# A nanobody against a putative pre-16S rRNA nuclease

The surface covered by this nanobody was mostly one face of a target helix, where leucine and isoleucine side chains lay among lysine, serine and glutamine. A second helix and a loop bordered it. The target was a putative pre-16S rRNA nuclease from a Gammaproteobacteria bacterium. Every structure here was computed, and every judgment of binding came from those models rather than from measurement.

Target sequence: MNYLGIDYGEVNYGFAIGNSITKNSTTYFSEKIASEKEALKFIENLIKEWDLKGIILGYPLNMDDTDSKLSLKVSKFKIACEQLFDIDVELEDERLTTWEAKEIMSDKNNLTDKKTTSHALAAKIILDTWLNKK

Starting nanobody: QVKLQQSGGGLVQPGGSLRLSCAASESISNFYVWGWYRQAPGNQRELVATIISDGLTGYADSVKGRFTISRDNAKNTVYLQMNNLEPGDTAVYYCNLIVMSEDPRPRHYWGQGTQVTVSS

Residues were numbered sequentially along each chain, not by an antibody scheme. All edits were in the binder, and each variant was built on the running best and compared with it.

## The three CDRs along the main helix

R105T against the starting design was, in predicted binding, a win for the variant. In CDR3, R105 had formed a salt bridge with target D67, whereas threonine made no lasting contact. An exposed ion pair may earn little once the costs of shedding water and ordering a long side chain are paid, though the contacts alone did not explain the gain. R105T was carried forward.

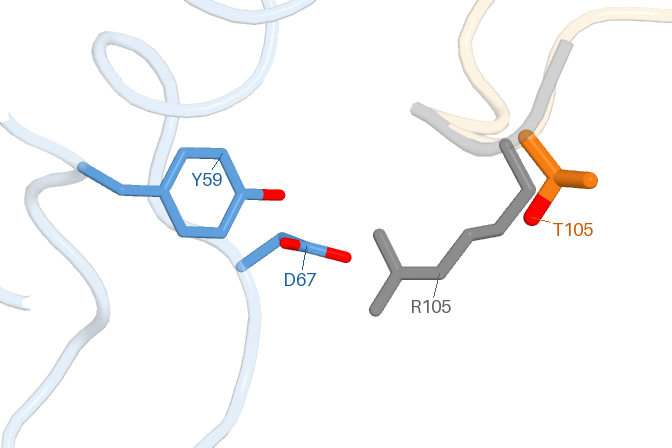
R105T near target Y59 and D67, with the old side chain in gray, the new one in orange and target residues in blue. In every panel, a dashed line is a polar contact in that particular model; the description keeps to bonds found in a majority of the models.

Grafting T50N onto the running best greatly loosened its predicted grip. T50, in CDR2, had rested against target Q83 and L84, and with asparagine the binder could not be placed reliably. Threonine's branched shape and methyl group probably suited the leucine better than a polar amide did. T50 stayed.

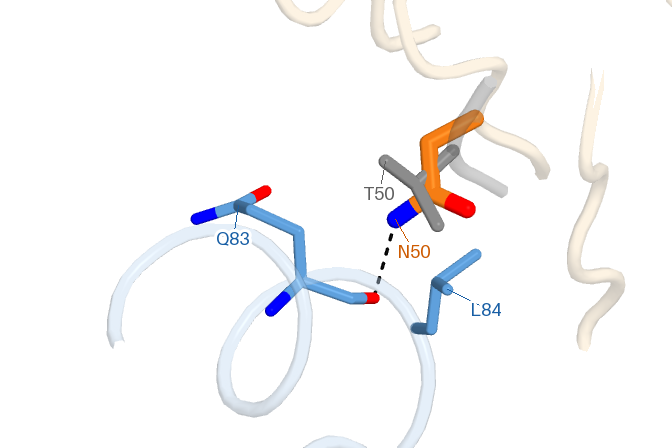
T50N beside target Q83 and L84.

With F31W in place, predicted binding rose. This CDR1 residue lay against target K76 and I79 both before and after, but the larger ring plausibly covered more of the isoleucine and of the lysine's hydrocarbon stem. Elsewhere, binder T50 gained a hydrogen bond to the backbone of target Q83 and lost contact with L84. F31W joined the running best.

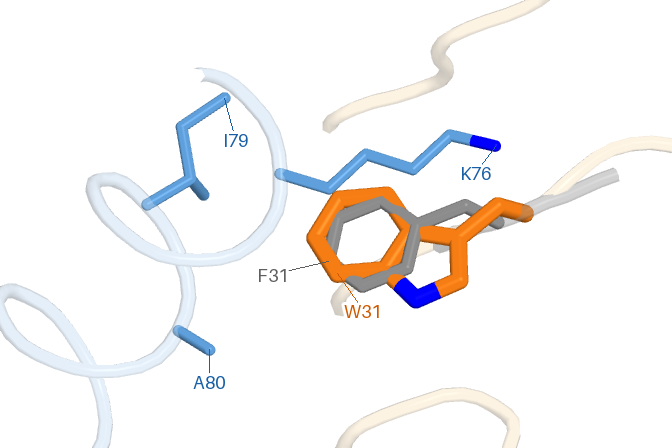
F31W with target K76, I79 and A80.

Carrying T57S/P106Q, the modelled complex appeared less stable than the running best. Position 57 in CDR2 only grazed target L84 in either form, and glutamine at 106 in CDR3 still met target I79. Binder T50 regained target L84 but lost its hydrogen bond, while binder I52 and I98 came away from target A80 and Q83, respectively. Losing proline may have relaxed CDR3, but the two edits could not be separated, and neither was kept.

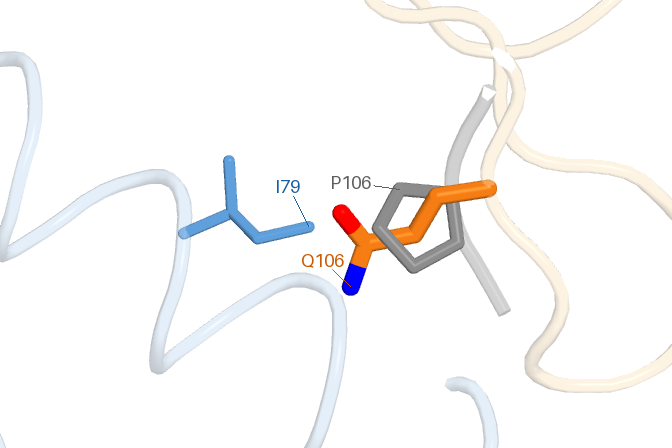
P106Q next to target I79.

## CDR3 and CDR1 from target L72 to Q83

The M100L form of the binder was predicted to grip the target about as tightly. Leucine at this CDR3 position reached the same target residues as methionine: L72, S75, K76 and I79. Binder P104 lost touch with target D67, at no evident net cost. The largely nonpolar patch seemed to accept either aliphatic side chain, and methionine was retained.

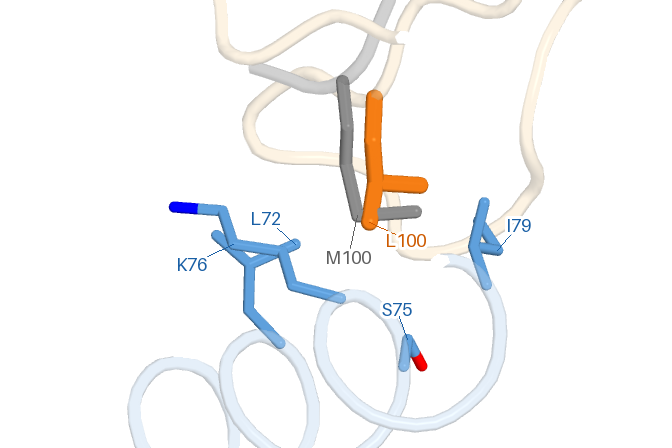
M100L among target L72, S75, K76 and I79.

The short verdict on V33D was far worse predicted binding. V33, in CDR1, had sat against target Q83, and the aspartate variant had no dependable placement. A carboxylate is costly to remove from water, and this spot probably offered no charged partner in return. Valine remained.

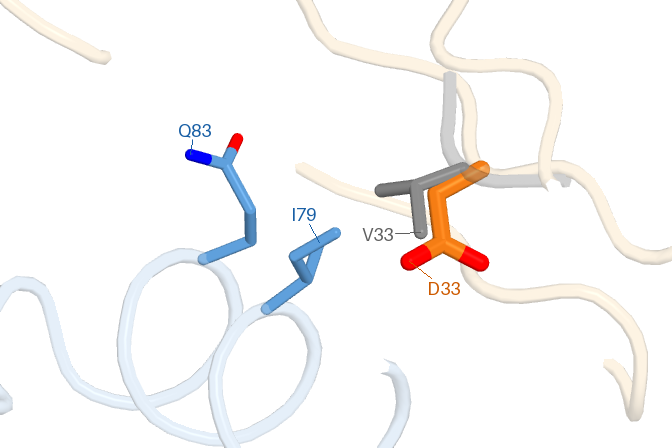
V33D laid onto the earlier design's pose, with target I79 and Q83.

S101L against the running best came out roughly tied in predicted binding. This CDR3 serine had only brushed target L72, and leucine found no consistent partner. The extra nonpolar surface apparently had nothing to cover, and the edit was not adopted.

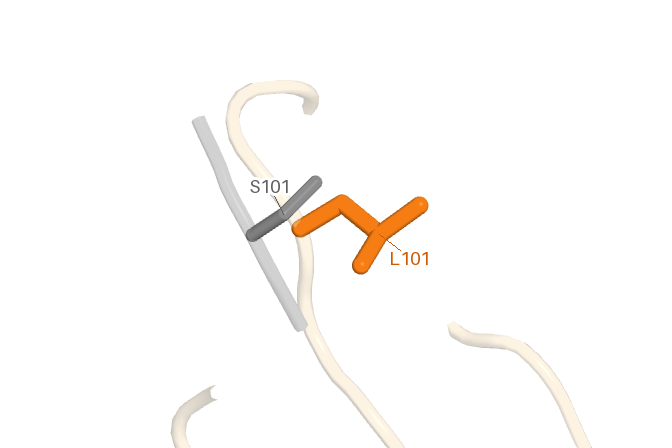
S101L, with no target residue close enough to be drawn.

Adding V33Q/M100Q to the running best sharply weakened its predicted hold. Binder V33 had touched target Q83, and M100 had spanned target L72, S75, K76 and I79. With both replaced, the model no longer settled on a trustworthy arrangement. Two nonpolar contacts had become polar amides at once, so this variant alone could not assign the blame. It was set aside.

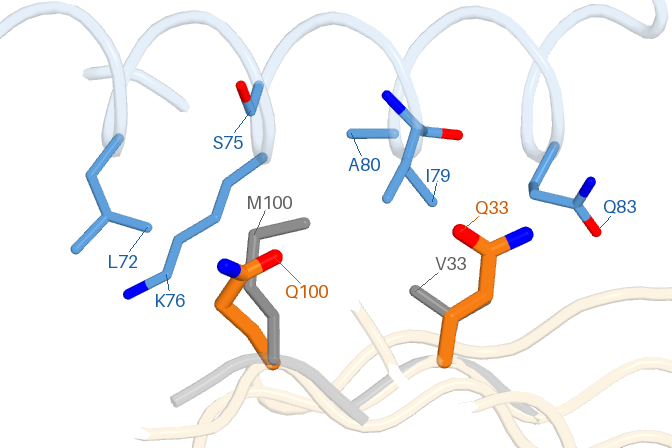
V33Q/M100Q laid onto the earlier design's pose, with target L72, S75, K76, I79, A80 and Q83.

With M100H in place, predicted binding fell steeply. Histidine made a hydrogen bond to target S75 and still met K76 and I79, but it no longer reached L72. Target A80 also exchanged binder I52 for binder W31 as a partner. A rigid, polar ring probably fitted the patch less well than methionine or leucine, and the new hydrogen bond did not make up for it. M100 stayed.

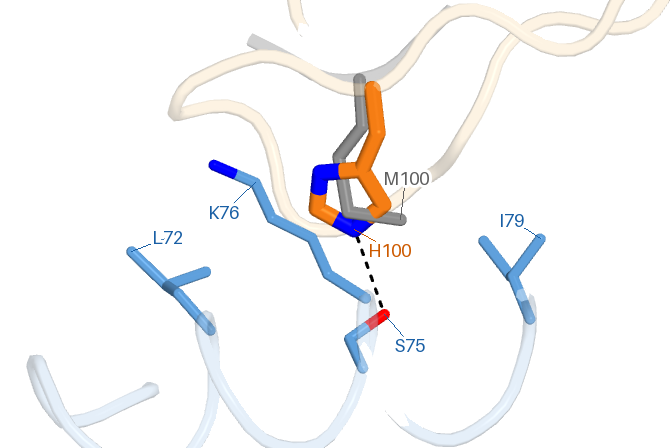
M100H among target L72, S75, K76 and I79.

Carrying E102W/P104S, the complex appeared less stable in the prediction. In CDR3, E102 had skimmed target L72, and P104 had leaned on target D67 and L72. Neither replacement held a contact. Losing the proline's packing and stiffness was a plausible cause, although the bulky tryptophan could also have contributed. Both edits were dropped.

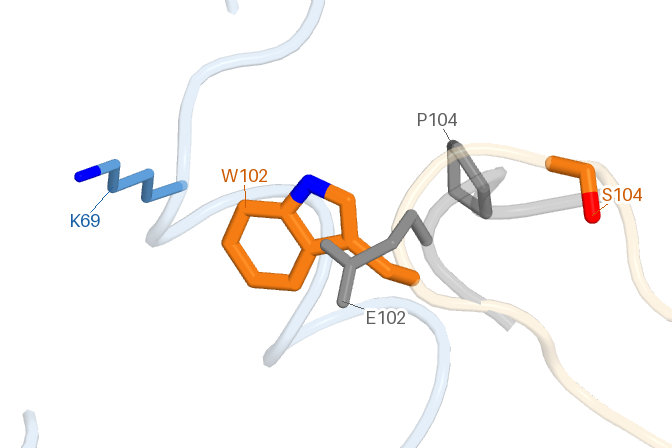
E102W/P104S near target K69, with the old binder laid onto the new pose.

## The binder loops around target K76, I79 and Q83

The W31Q form was expected to grip the target far less tightly. Tryptophan had covered target K76 and I79, and with glutamine no convincing binding arrangement emerged. A narrow polar side chain presumably could not stand in for a broad ring on this surface. W31 was kept.

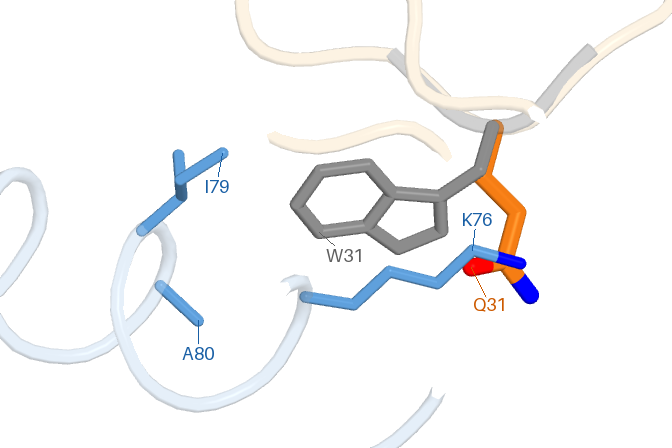
W31Q laid onto the earlier design's pose, with target K76, I79 and A80.

For V99T/S101G, the word on predicted binding was better. Neither valine nor threonine at 99 held on to the target, and glycine at 101 only lightly approached target L72 and K76. The clearer changes were in CDR2: binder D54 gained contact with target K37, and binder L56 with target K41, while binder I52 left target A80. The CDR3 edits may have let the binder settle toward the second helix, but neither could be credited alone. Both were carried forward.

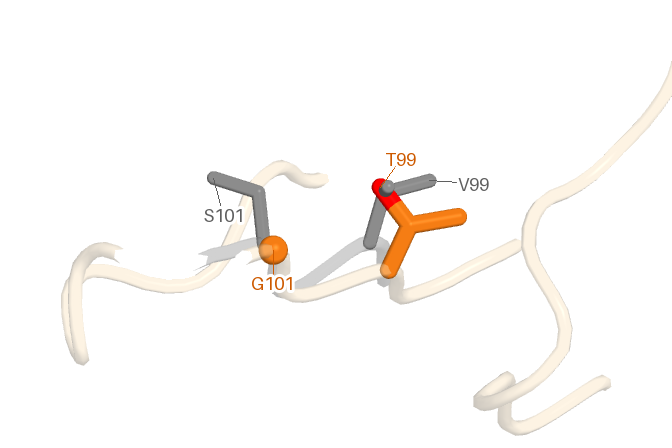
V99T/S101G, with no target residue close enough to be drawn.

W31Y/M100Y against the running best gave a large advantage in predicted binding to the running best. Binder W31 had lain on target K76 and I79, and M100 on target L72, S75 and K76. The double tyrosine variant could not be positioned with any certainty. A polar ring at 100 may have repeated the trouble seen with histidine, but the edit at 31 could have shared the blame. Neither was retained.

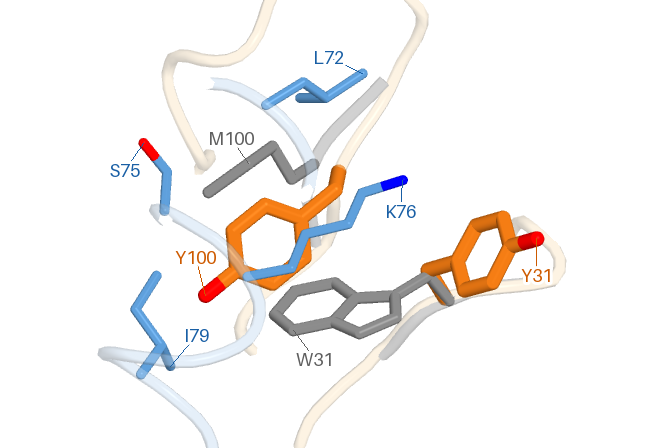
W31Y/M100Y laid onto the earlier design's pose, with target L72, S75, K76 and I79.

Introducing W31I/H108F loosened the predicted grip. Isoleucine lost the tryptophan's contacts, and position 108 in CDR3 had no stable partner in either form. Binder Y32 stepped in against target K76 and I79, hydrogen bonding to the K76 backbone. However, binder T50 lost its hydrogen bond, and binder D54 and L56 left target K37 and K41, respectively. The shift suggested that nonpolar character alone was not enough at 31, although H108F was not tested separately. The pair was discarded.

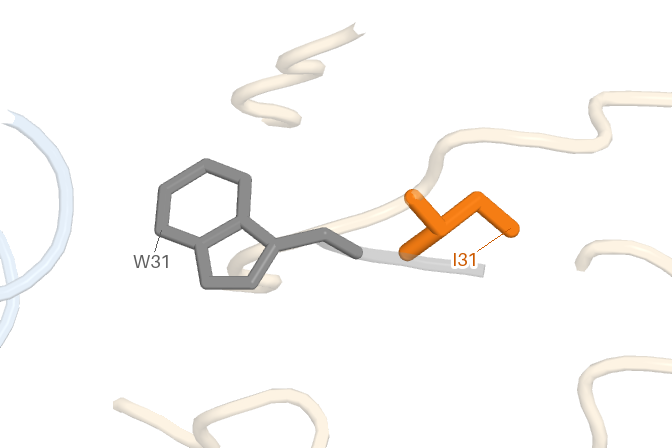
W31I with the old binder laid onto the new pose and no target residue close enough to be drawn.

With V33Q alone in place, predicted binding dropped sharply. Valine's contact with target Q83 gave way to a complex that could not be modelled reliably. This edit could therefore have been enough to sink the earlier V33Q/M100Q variant. Together with V33D, it suggested a site suited to a compact, nonpolar side chain. V33 stayed.

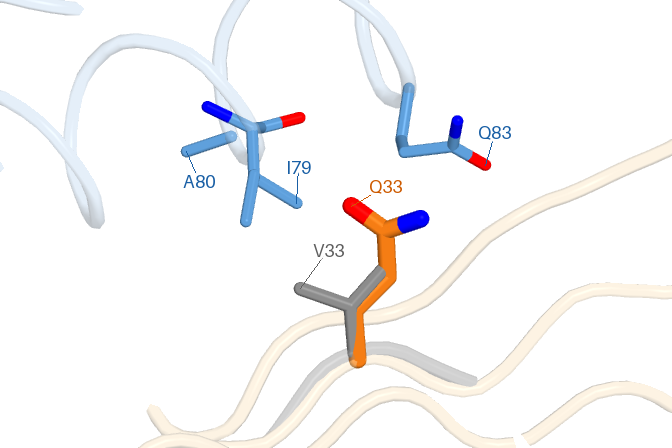
V33Q laid onto the earlier design's pose, with target I79, A80 and Q83.

Carrying M100A/P104D, the computed complex appeared less stable than the running best. Alanine only grazed target K76, giving up methionine's reach to L72 and S75. Aspartate at 104 formed a salt bridge with target K76 in place of proline's contacts with D67 and L72. The ion pair seemingly did not repay the combined loss of packing, and neither edit was kept.

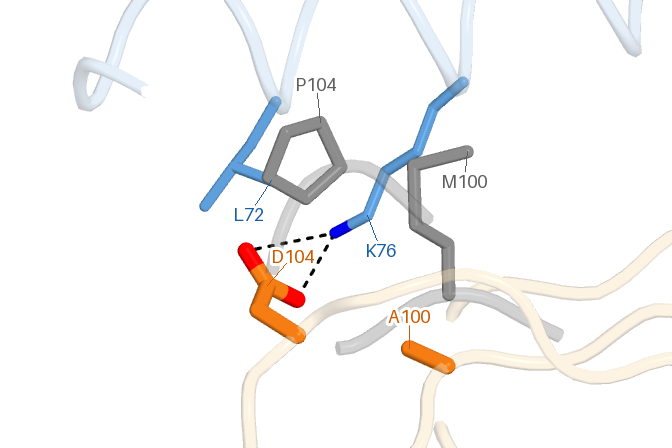
M100A/P104D with target L72 and K76, the old binder laid onto the new pose.

## The whole interface

The best design carried F31W/V99T/S101G/R105T. Its predicted binding was far better than that of the starting nanobody, and its interface was modelled with confidence.

Final nanobody: QVKLQQSGGGLVQPGGSLRLSCAASESISNWYVWGWYRQAPGNQRELVATIISDGLTGYADSVKGRFTISRDNAKNTVYLQMNNLEPGDTAVYYCNLITMGEDPTPRHYWGQGTQVTVSS

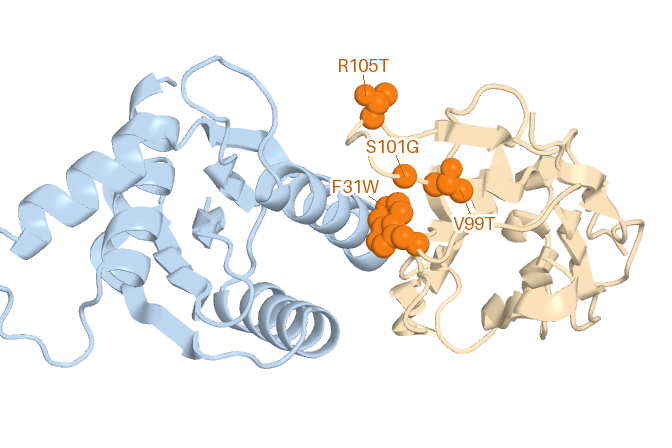
The final complex, with the target in pale blue, the binder in pale orange and the side chains that differ from the start as orange spheres.

The predictions favored close, largely nonpolar coverage of the main helix. Binder 31 did best as tryptophan over target K76 and I79, and binder 100 as methionine or leucine across target L72, S75 and K76. Near target Q83, the models preferred valine at binder 33 and threonine at binder 50, which hydrogen bonded to the Q83 backbone.

Binder I98 and P106 covered target I79, and binder P104 met target D67 and L72. Both prolines seemed worth keeping, although they were changed only in paired edits. Other supporting contacts were never varied: framework Y37 and L47 met target Q83, binder I52 and L56 met target L84, and binder D54 and L56 reached the second helix around target K37.

The predictions argued against aspartate or glutamine at binder 33, asparagine at 50, glutamine at 31 and histidine at 100. They also gave little reason to trade packing for a hydrogen bond or salt bridge, and they favored short threonine over the salt-bridging arginine at binder 105.